Biochemist: The target is a putative Se/S carrier protein-like domain-containing protein from Clostridiaceae, or possibly one domain of it: MSLYILFPNHSNGMLMENILIENNIKYTISPTPRELSICCGISIIINKEDRQLVEELIEEESNLKIEGIHELKKKRKKFINI

The starting nanobody, numbered sequentially rather than by an antibody scheme, is: QVQLQESGGGLVQAGGSLRLSCAASERISDDGFWGWFRQAPGREREFLAQIDVGGDYTYYAESVKDRTTISRDNAKNTVYLEMNNLNADDTGIYFCAAVPGVTGDPVNQGWYWGQGTQVTVSS

The two are predicted to dock like this:
């Protein structure tokens, strides 16, 4: 299971990415799963084990806004052919 | 490692149009995506547009959405940015960016960045 951090815009995603890098927290930038949101085209995947630390970092950063954190099962490639 | 190369920058007249392209050194997978950003002197890098490689979803910053188009040509591993009605505030370095694909795991995969191309808007 992985956690997806969702954002209202790309600027908040970039701020979160920088925070994760500065704190040596593993992450992956991912397209927002369509079932979760359509407000921003990117999300950040983190490990469940890092949730508490990341939430503390989010609370400490007054300029950062997120839309939420969602737990999903890991999904491998899904081909959408036209 | 994906390497990105922008082209098409330079001097543009106010009120004119900009067309940038960016080629990737290797194929971006269908679950990857492209982005365009810019950075004016003394300011933070600003998101402009994003497009999926495998789908037709596009995302634009509100500040530029009425005059900006992102497109791609997967056969050429290339993304494009067109922006119309330029003004002095559009002066800056324009960066191509890509995320080459997604996994379900955090593996420290962020944006890959081009070196940028200067765009200068003159009166």

How does it sit?

Structural biologist: Its CDR3 runs along target residues Lys26 to Ile29, making backbone hydrogen bonds, while binder Asp105 forms a salt bridge with target Lys74. CDR1 meets the target around Pro31, and CDR2 reaches Arg34, Cys40 and Gly41. Framework side chains cover the target's helical His10 and Met14. All structures and binding effects here are computed, not measured.

Biochemist: Take this claim: G110L binds better than our starting baseline. Do you agree?

Structural biologist: No, it is predicted to bind far worse. Gly110, in CDR3, only grazes target Glu17, Tyr27 and Ile29, and with leucine no reliable complex emerges. There may be no room for a side chain.

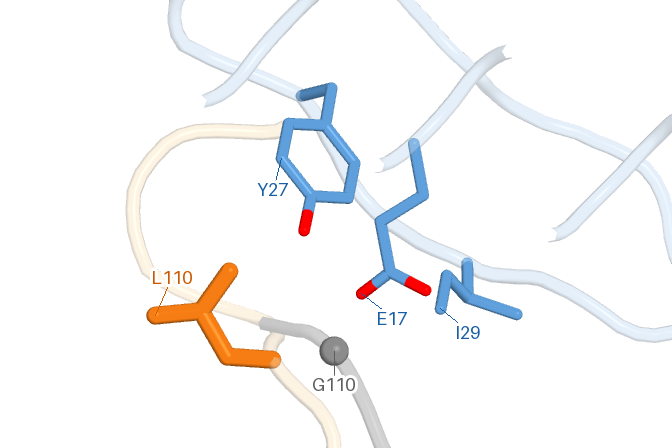
G110L is shown by target Glu17, Tyr27 and Ile29, with the old side chain gray, the new one orange and target residues blue. In every panel, a dashed line is a polar contact in that particular model; a bond that most other predictions lack is treated as absent in the text.

Biochemist: Is Y57W in CDR2 worth it?

Structural biologist: Not for binding; little change is expected. Tryptophan loses tyrosine's hydrogen bond to target Arg34 but still lies against it, so an aromatic face may be enough. Tyrosine stays.

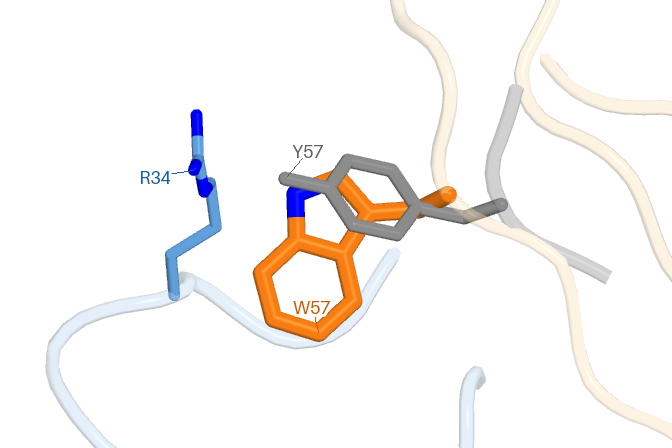
Y57W is shown beside target Arg34.

Biochemist: Do V99L and G104P together tighten or loosen the modelled complex?

Structural biologist: They loosen it greatly, leaving no dependable placement. In CDR3, Val99 rests on target Ile29, and Gly104's backbone bonds to target Ser2. Leucine might crowd the site, or proline distort the loop.

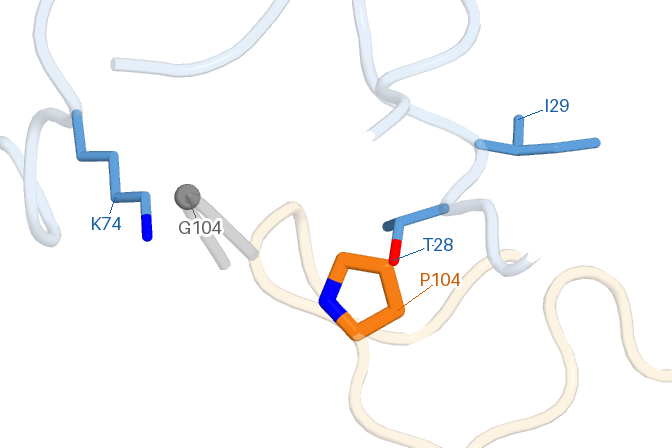
G104P is overlaid on the baseline pose near target Thr28, Ile29 and Lys74.

Biochemist: Suppose I claim that F33G with Y59F beats the baseline.

Structural biologist: I disagree; predicted binding is worse, and the pose is uncertain. Phe33 in CDR1 covers target Ser30, Pro31 and Ile42, while Tyr59 in CDR2 meets Cys40 and Gly41. One mutation removes a whole side chain, the other a hydroxyl, and their effects can't be separated.

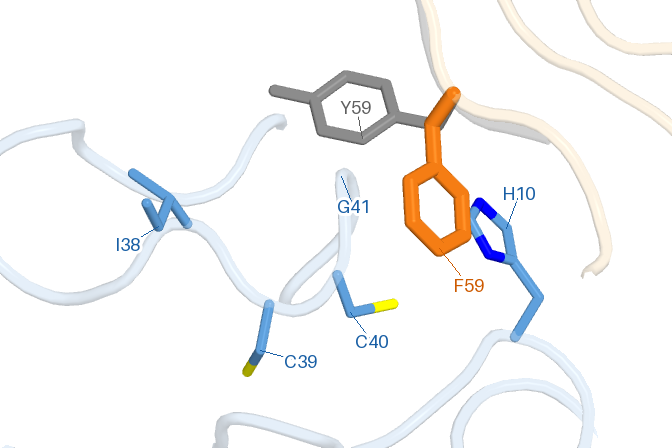
Y59F is overlaid on the baseline pose near target His10, Cys40 and Gly41.

Biochemist: Are D31F, F33V and G55M worth making together?

Structural biologist: Probably, yes. A gain is predicted, and this becomes the baseline. In CDR1, Phe31 lies against target Lys77, which aspartate only brushed, and the smaller Val33 keeps just Pro31. Met55 in CDR2, like the glycine, has no lasting contact. Binder Trp111 gains a backbone hydrogen bond to target Glu17, while Gly104 and Asp105 lose theirs to target Ser2 and Thr28. A ring against lysine's hydrocarbon stem may help, but no mutation can be credited alone.

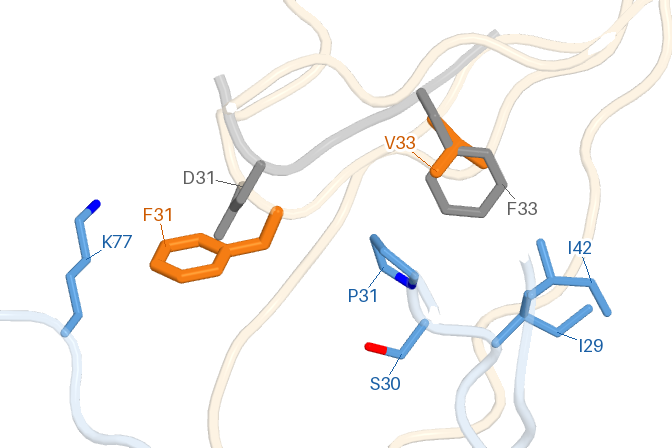
F33V and D31F are shown with target Pro31, Ile42 and Lys77.

Biochemist: In the model, does N108S in CDR3 tighten or loosen the complex?

Structural biologist: It loosens it. Serine keeps the hydrogen bonds to target Tyr27's backbone and leans on that residue, but gives up asparagine's contact with Lys26. Binder Trp111's bond to target Glu17 also goes. Asparagine's extra reach seems useful.

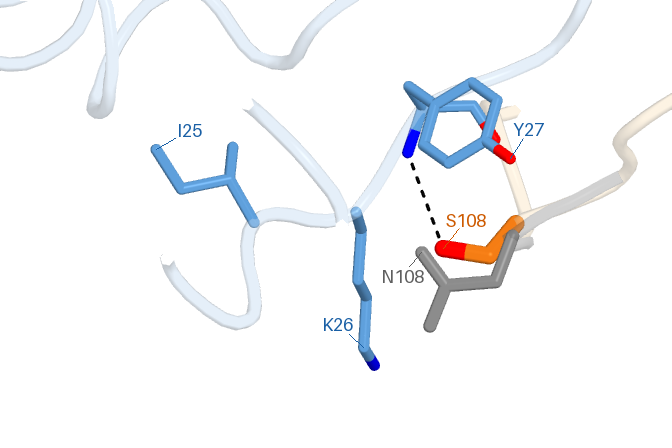
N108S is shown with target Ile25, Lys26 and Tyr27.

Biochemist: Y59M, Q109N and G110S make a better binder: agree or disagree?

Structural biologist: Disagree; the prediction is far worse, with no credible pose. In the baseline, Tyr59 hydrogen-bonds to target Arg34, and Gln109 pairs backbones with target Tyr27 and Ile29. Losing the tyrosine, shortening the glutamine or filling the space at Gly110 could each contribute.

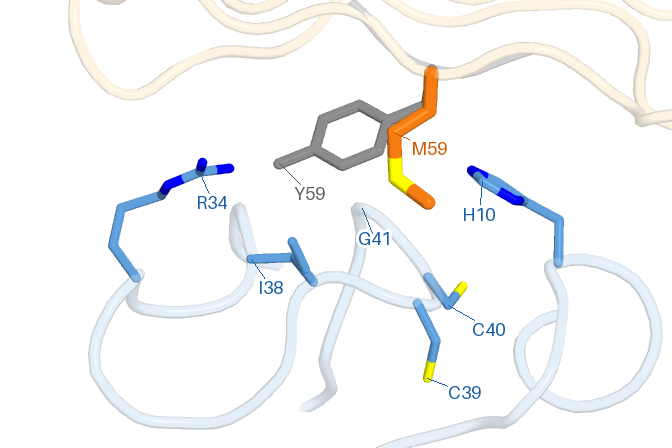
Y59M is overlaid on the baseline pose near target Arg34, Cys40 and Gly41.

Biochemist: Would T103V in CDR3 pay off?

Structural biologist: No real change in binding is expected, so threonine stays. Valine settles against target Lys75 and Lys77, which threonine only skims. Contact with such flexible side chains may be worth little.

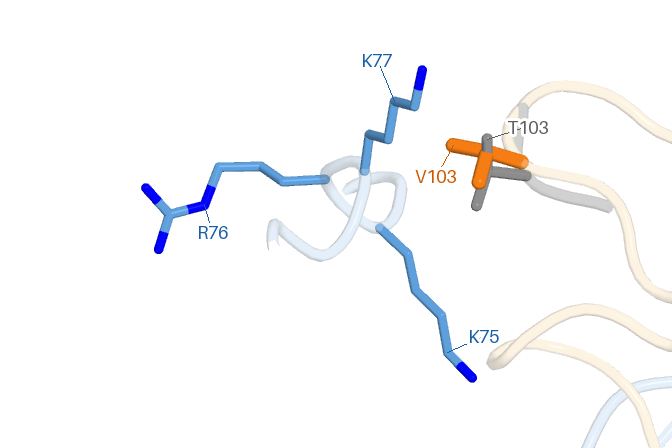
T103V is shown with target Lys75, Arg76 and Lys77.

Biochemist: Does Y59S make the computed complex tighter or looser?

Structural biologist: Looser. Serine loses tyrosine's hydrogen bond to target Arg34 and its contact with Cys40 and Gly41. The binder shifts: Val33 and Met55 pick up target Ile42 and Arg34, but Phe37 leaves target Met14 and Trp111 loses its Glu17 bond. The long aromatic side chain apparently steadies the pose.

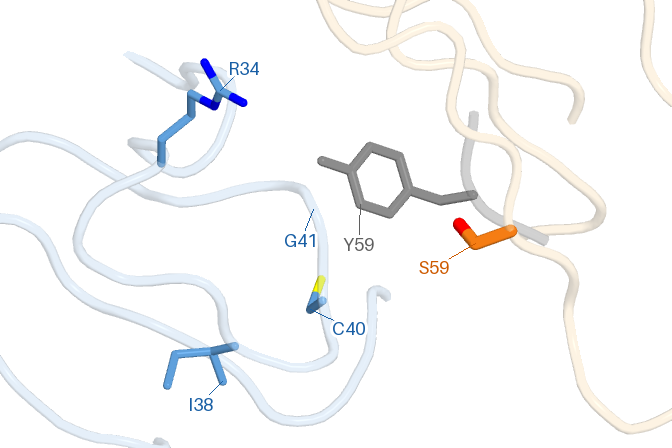
Y59S is shown with target Arg34, Cys40 and Gly41.

Biochemist: Say I claim that Y57W, Y59N and W111Y improve on the baseline.

Structural biologist: The prediction disagrees: they are far worse. Trp57 loses target Arg34, and Asn59 merely brushes Cys39. In CDR3, Tyr111 keeps target Ile29 but loses tryptophan's contacts with Ile42 and Glu17. The binder moves, making some new contacts but pulling its Gln50 off target Gly41. Y57W alone was neutral earlier, which casts suspicion on the other two.

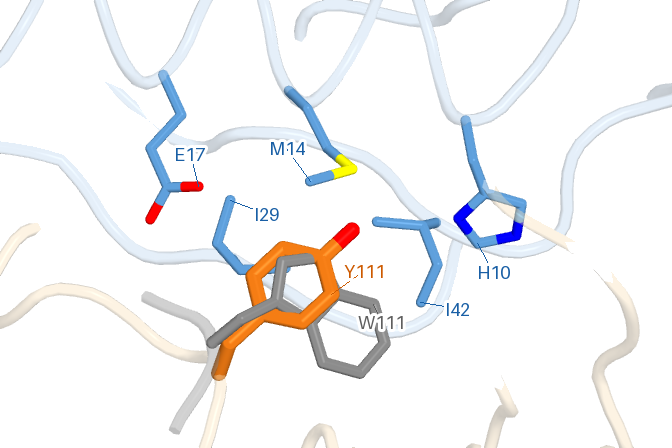
W111Y is shown with target Glu17, Ile29 and Ile42.

Biochemist: Is G110D worth a try?

Structural biologist: Probably not; predicted binding falls steeply, and no convincing complex forms. Aspartate would bring negative charge near target Glu17, but neutral leucine fared badly too. Tight space, or a backbone shape that needs glycine, would explain both.

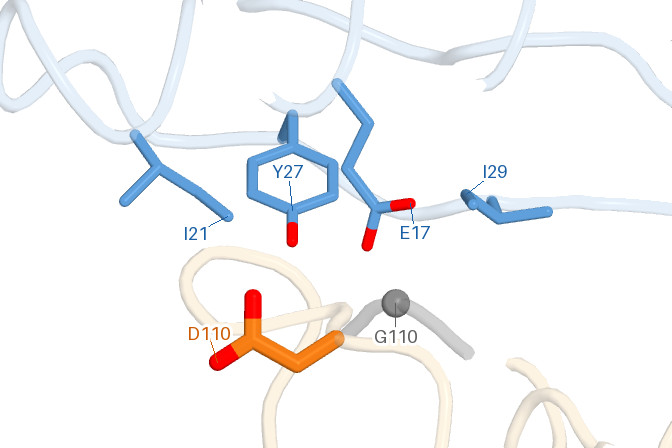
G110D is overlaid on the baseline pose near target Glu17, Tyr27 and Ile29.

Biochemist: What about D52Y, Y57T and P106L: tighter or looser in the model?

Structural biologist: Much looser, with the placement unresolved. Asp52 in CDR2 only skirts target Pro31 and Gly41, and Tyr57 lies on Arg34. Pro106 in CDR3 nestles among target Lys26, Tyr27, Ile45, Ile46 and Asn47. Losing that rigid ring is a plausible cause, though this round doesn't isolate it.

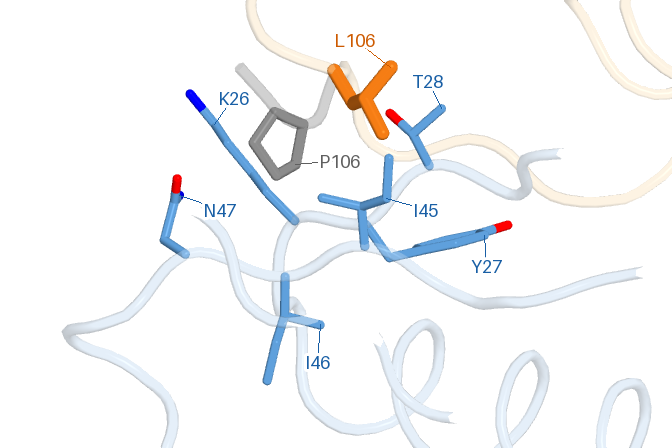
P106L is overlaid on the baseline pose near target Lys26, Tyr27, Ile45 and Asn47.

Biochemist: Another claim: P106L, N108E and G110F together bind better.

Structural biologist: I disagree; they are predicted to be far worse and give no trustworthy pose. All sit in the CDR3 stretch that follows target Lys26 to Ile29. Given the single mutations at 110, phenylalanine could be enough, so we learn little about the others.

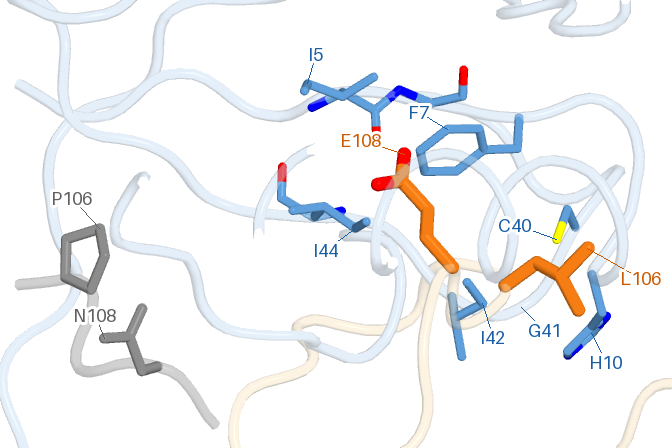
P106L and N108E are overlaid on the baseline pose, with target Phe7, His10 and Ile42 among the residues drawn.

Biochemist: Is W111V worthwhile?

Structural biologist: Probably not; a large loss is predicted, with no settled complex. Tryptophan spans target Ile29 and Ile42 while its backbone bonds to Glu17. Valine is hydrophobic too, but presumably too small to cover that patch.

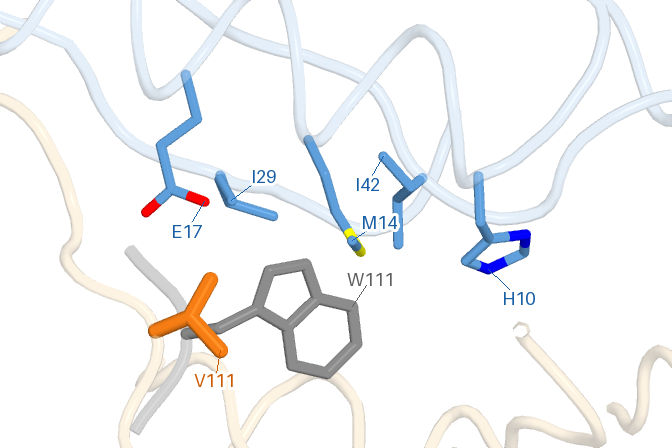
W111V is overlaid on the baseline pose near target Glu17, Ile29 and Ile42.

Biochemist: Does D52N tighten or loosen the modelled complex?

Structural biologist: It tightens it, and is carried forward. Aspartate hardly reaches target Pro31 and Gly41, whereas asparagine contacts the target's terminal Ile82. Binder Phe31, Met55 and Tyr57 gather around Ile82 too, although Tyr59 loses target Cys40. Removing the charge may let that hydrophobic residue and its terminal carboxylate approach.

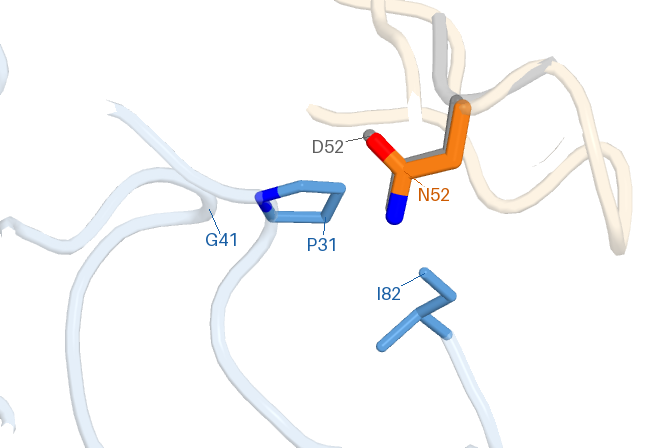
D52N is shown with target Pro31, Gly41 and Ile82.

Biochemist: D56G with T103S is a better binder: agree or disagree?

Structural biologist: Agree; it is predicted to bind better and becomes the baseline. Neither position, in CDR2 and CDR3 respectively, holds a steady target contact before or after, and binder Val107 loses its backbone pairing with target Tyr27. The contacts don't explain the gain.

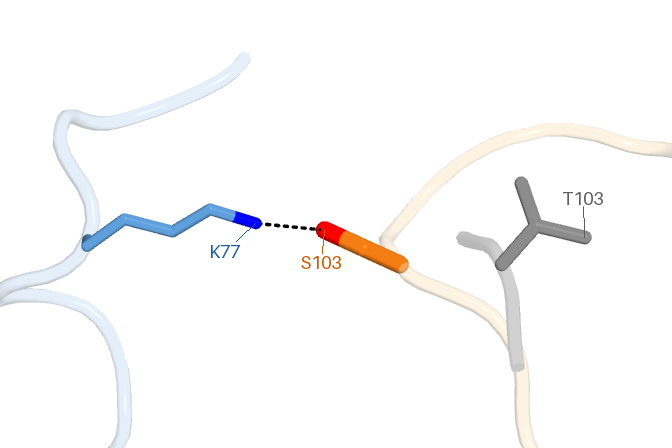
T103S is shown near target Lys77.

Biochemist: Are V33I, S103N and G110E worth combining?

Structural biologist: Probably not; predicted binding drops sharply, and the binder finds no reliable position. Val33 touches target Pro31, and Ser103 has no lasting partner. Replacing Gly110 beside target Glu17 is the likeliest cause, judging from earlier rounds.

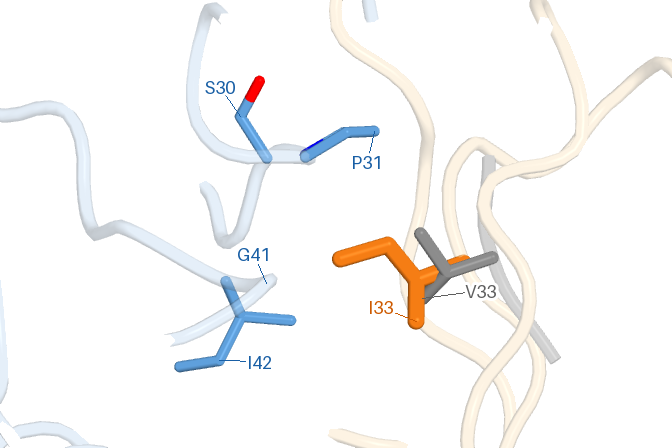
V33I is overlaid on the baseline pose near target Ser30, Pro31 and Ile42.

Biochemist: Do V33A and D105L tighten or loosen the prediction?

Structural biologist: They loosen the modelled complex. Alanine scarcely reaches target Pro31. Leucine keeps the backbone bond to target Thr28 but cannot form aspartate's salt bridge with Lys74. Binder Val99 gains contacts, yet Phe31 and Met55 release target Ile82, and Phe37 leaves His10. Either mutation could be responsible.

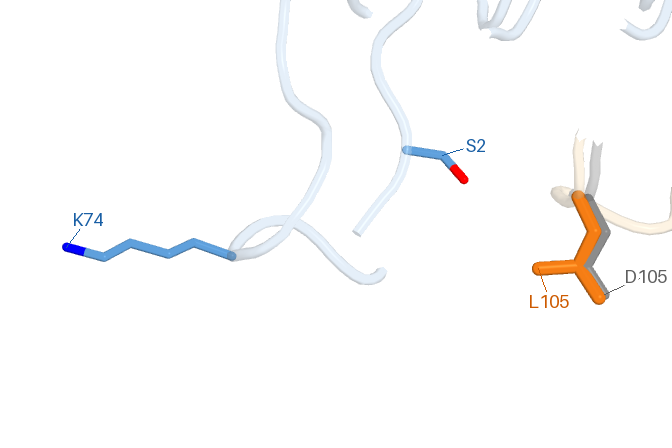
D105L is shown with target Ser2 and Lys74.

Biochemist: And the claim that N52R with D105T beats the baseline?

Structural biologist: I disagree; predicted binding is far worse. Arginine trades target Ile82 for a hydrogen bond to Thr32's backbone. Threonine keeps the Thr28 bond but forfeits the Lys74 salt bridge. Binder Tyr59 gains target His10, but Gln50 loses Gly41 and Tyr57 its bond to Asn81. Arginine's bulk and the missing acid may both matter.

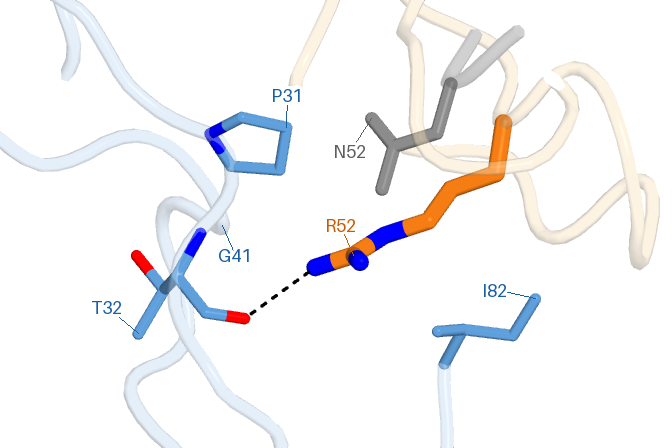
N52R is shown with target Pro31, Thr32 and Ile82.

Biochemist: Which design comes out best overall?

Structural biologist: The one carrying D31F, F33V, D52N, G55M, D56G and T103S. It is predicted to bind far better than the start, with a confidently modelled interface.

Its sequence is: QVQLQESGGGLVQAGGSLRLSCAASERISDFGVWGWFRQAPGREREFLAQINVGMGYTYYAESVKDRTTISRDNAKNTVYLEMNNLNADDTGIYFCAAVPGVSGDPVNQGWYWGQGTQVTVSS

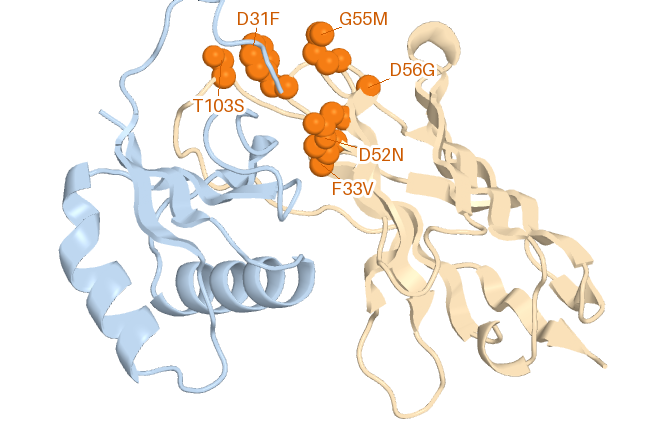
The final complex has the target in pale blue, the binder in pale orange and side chains differing from the start as orange spheres.

Biochemist: So what does this target want from a binder?

Structural biologist: The predictions favor a CDR3 whose backbone bonds to target Tyr27, Thr28 and Ile29, with asparagine at 108, glycine at 110 and a large aromatic, Trp111, over target Ile29 and Ile42. They also favor keeping the rigid Pro106 and an acid at 105 facing target Lys74, though neither was changed alone.

In CDR2, they favor Tyr59 reaching target Arg34, Cys40 and Gly41, and a compact, neutral Asn52, which joins Phe31, Met55 and Tyr57 around target Ile82. Binder Val33 meets target Pro31, while Gln50 and the framework aromatics Phe37, Phe47 and Trp113 hold the region of target His10 and Met14. Position 103 seems tolerant of small side chains.

The predictions argue against any side chain at 110, against shrinking 59, 108 or 111, and against restoring the acid at 52.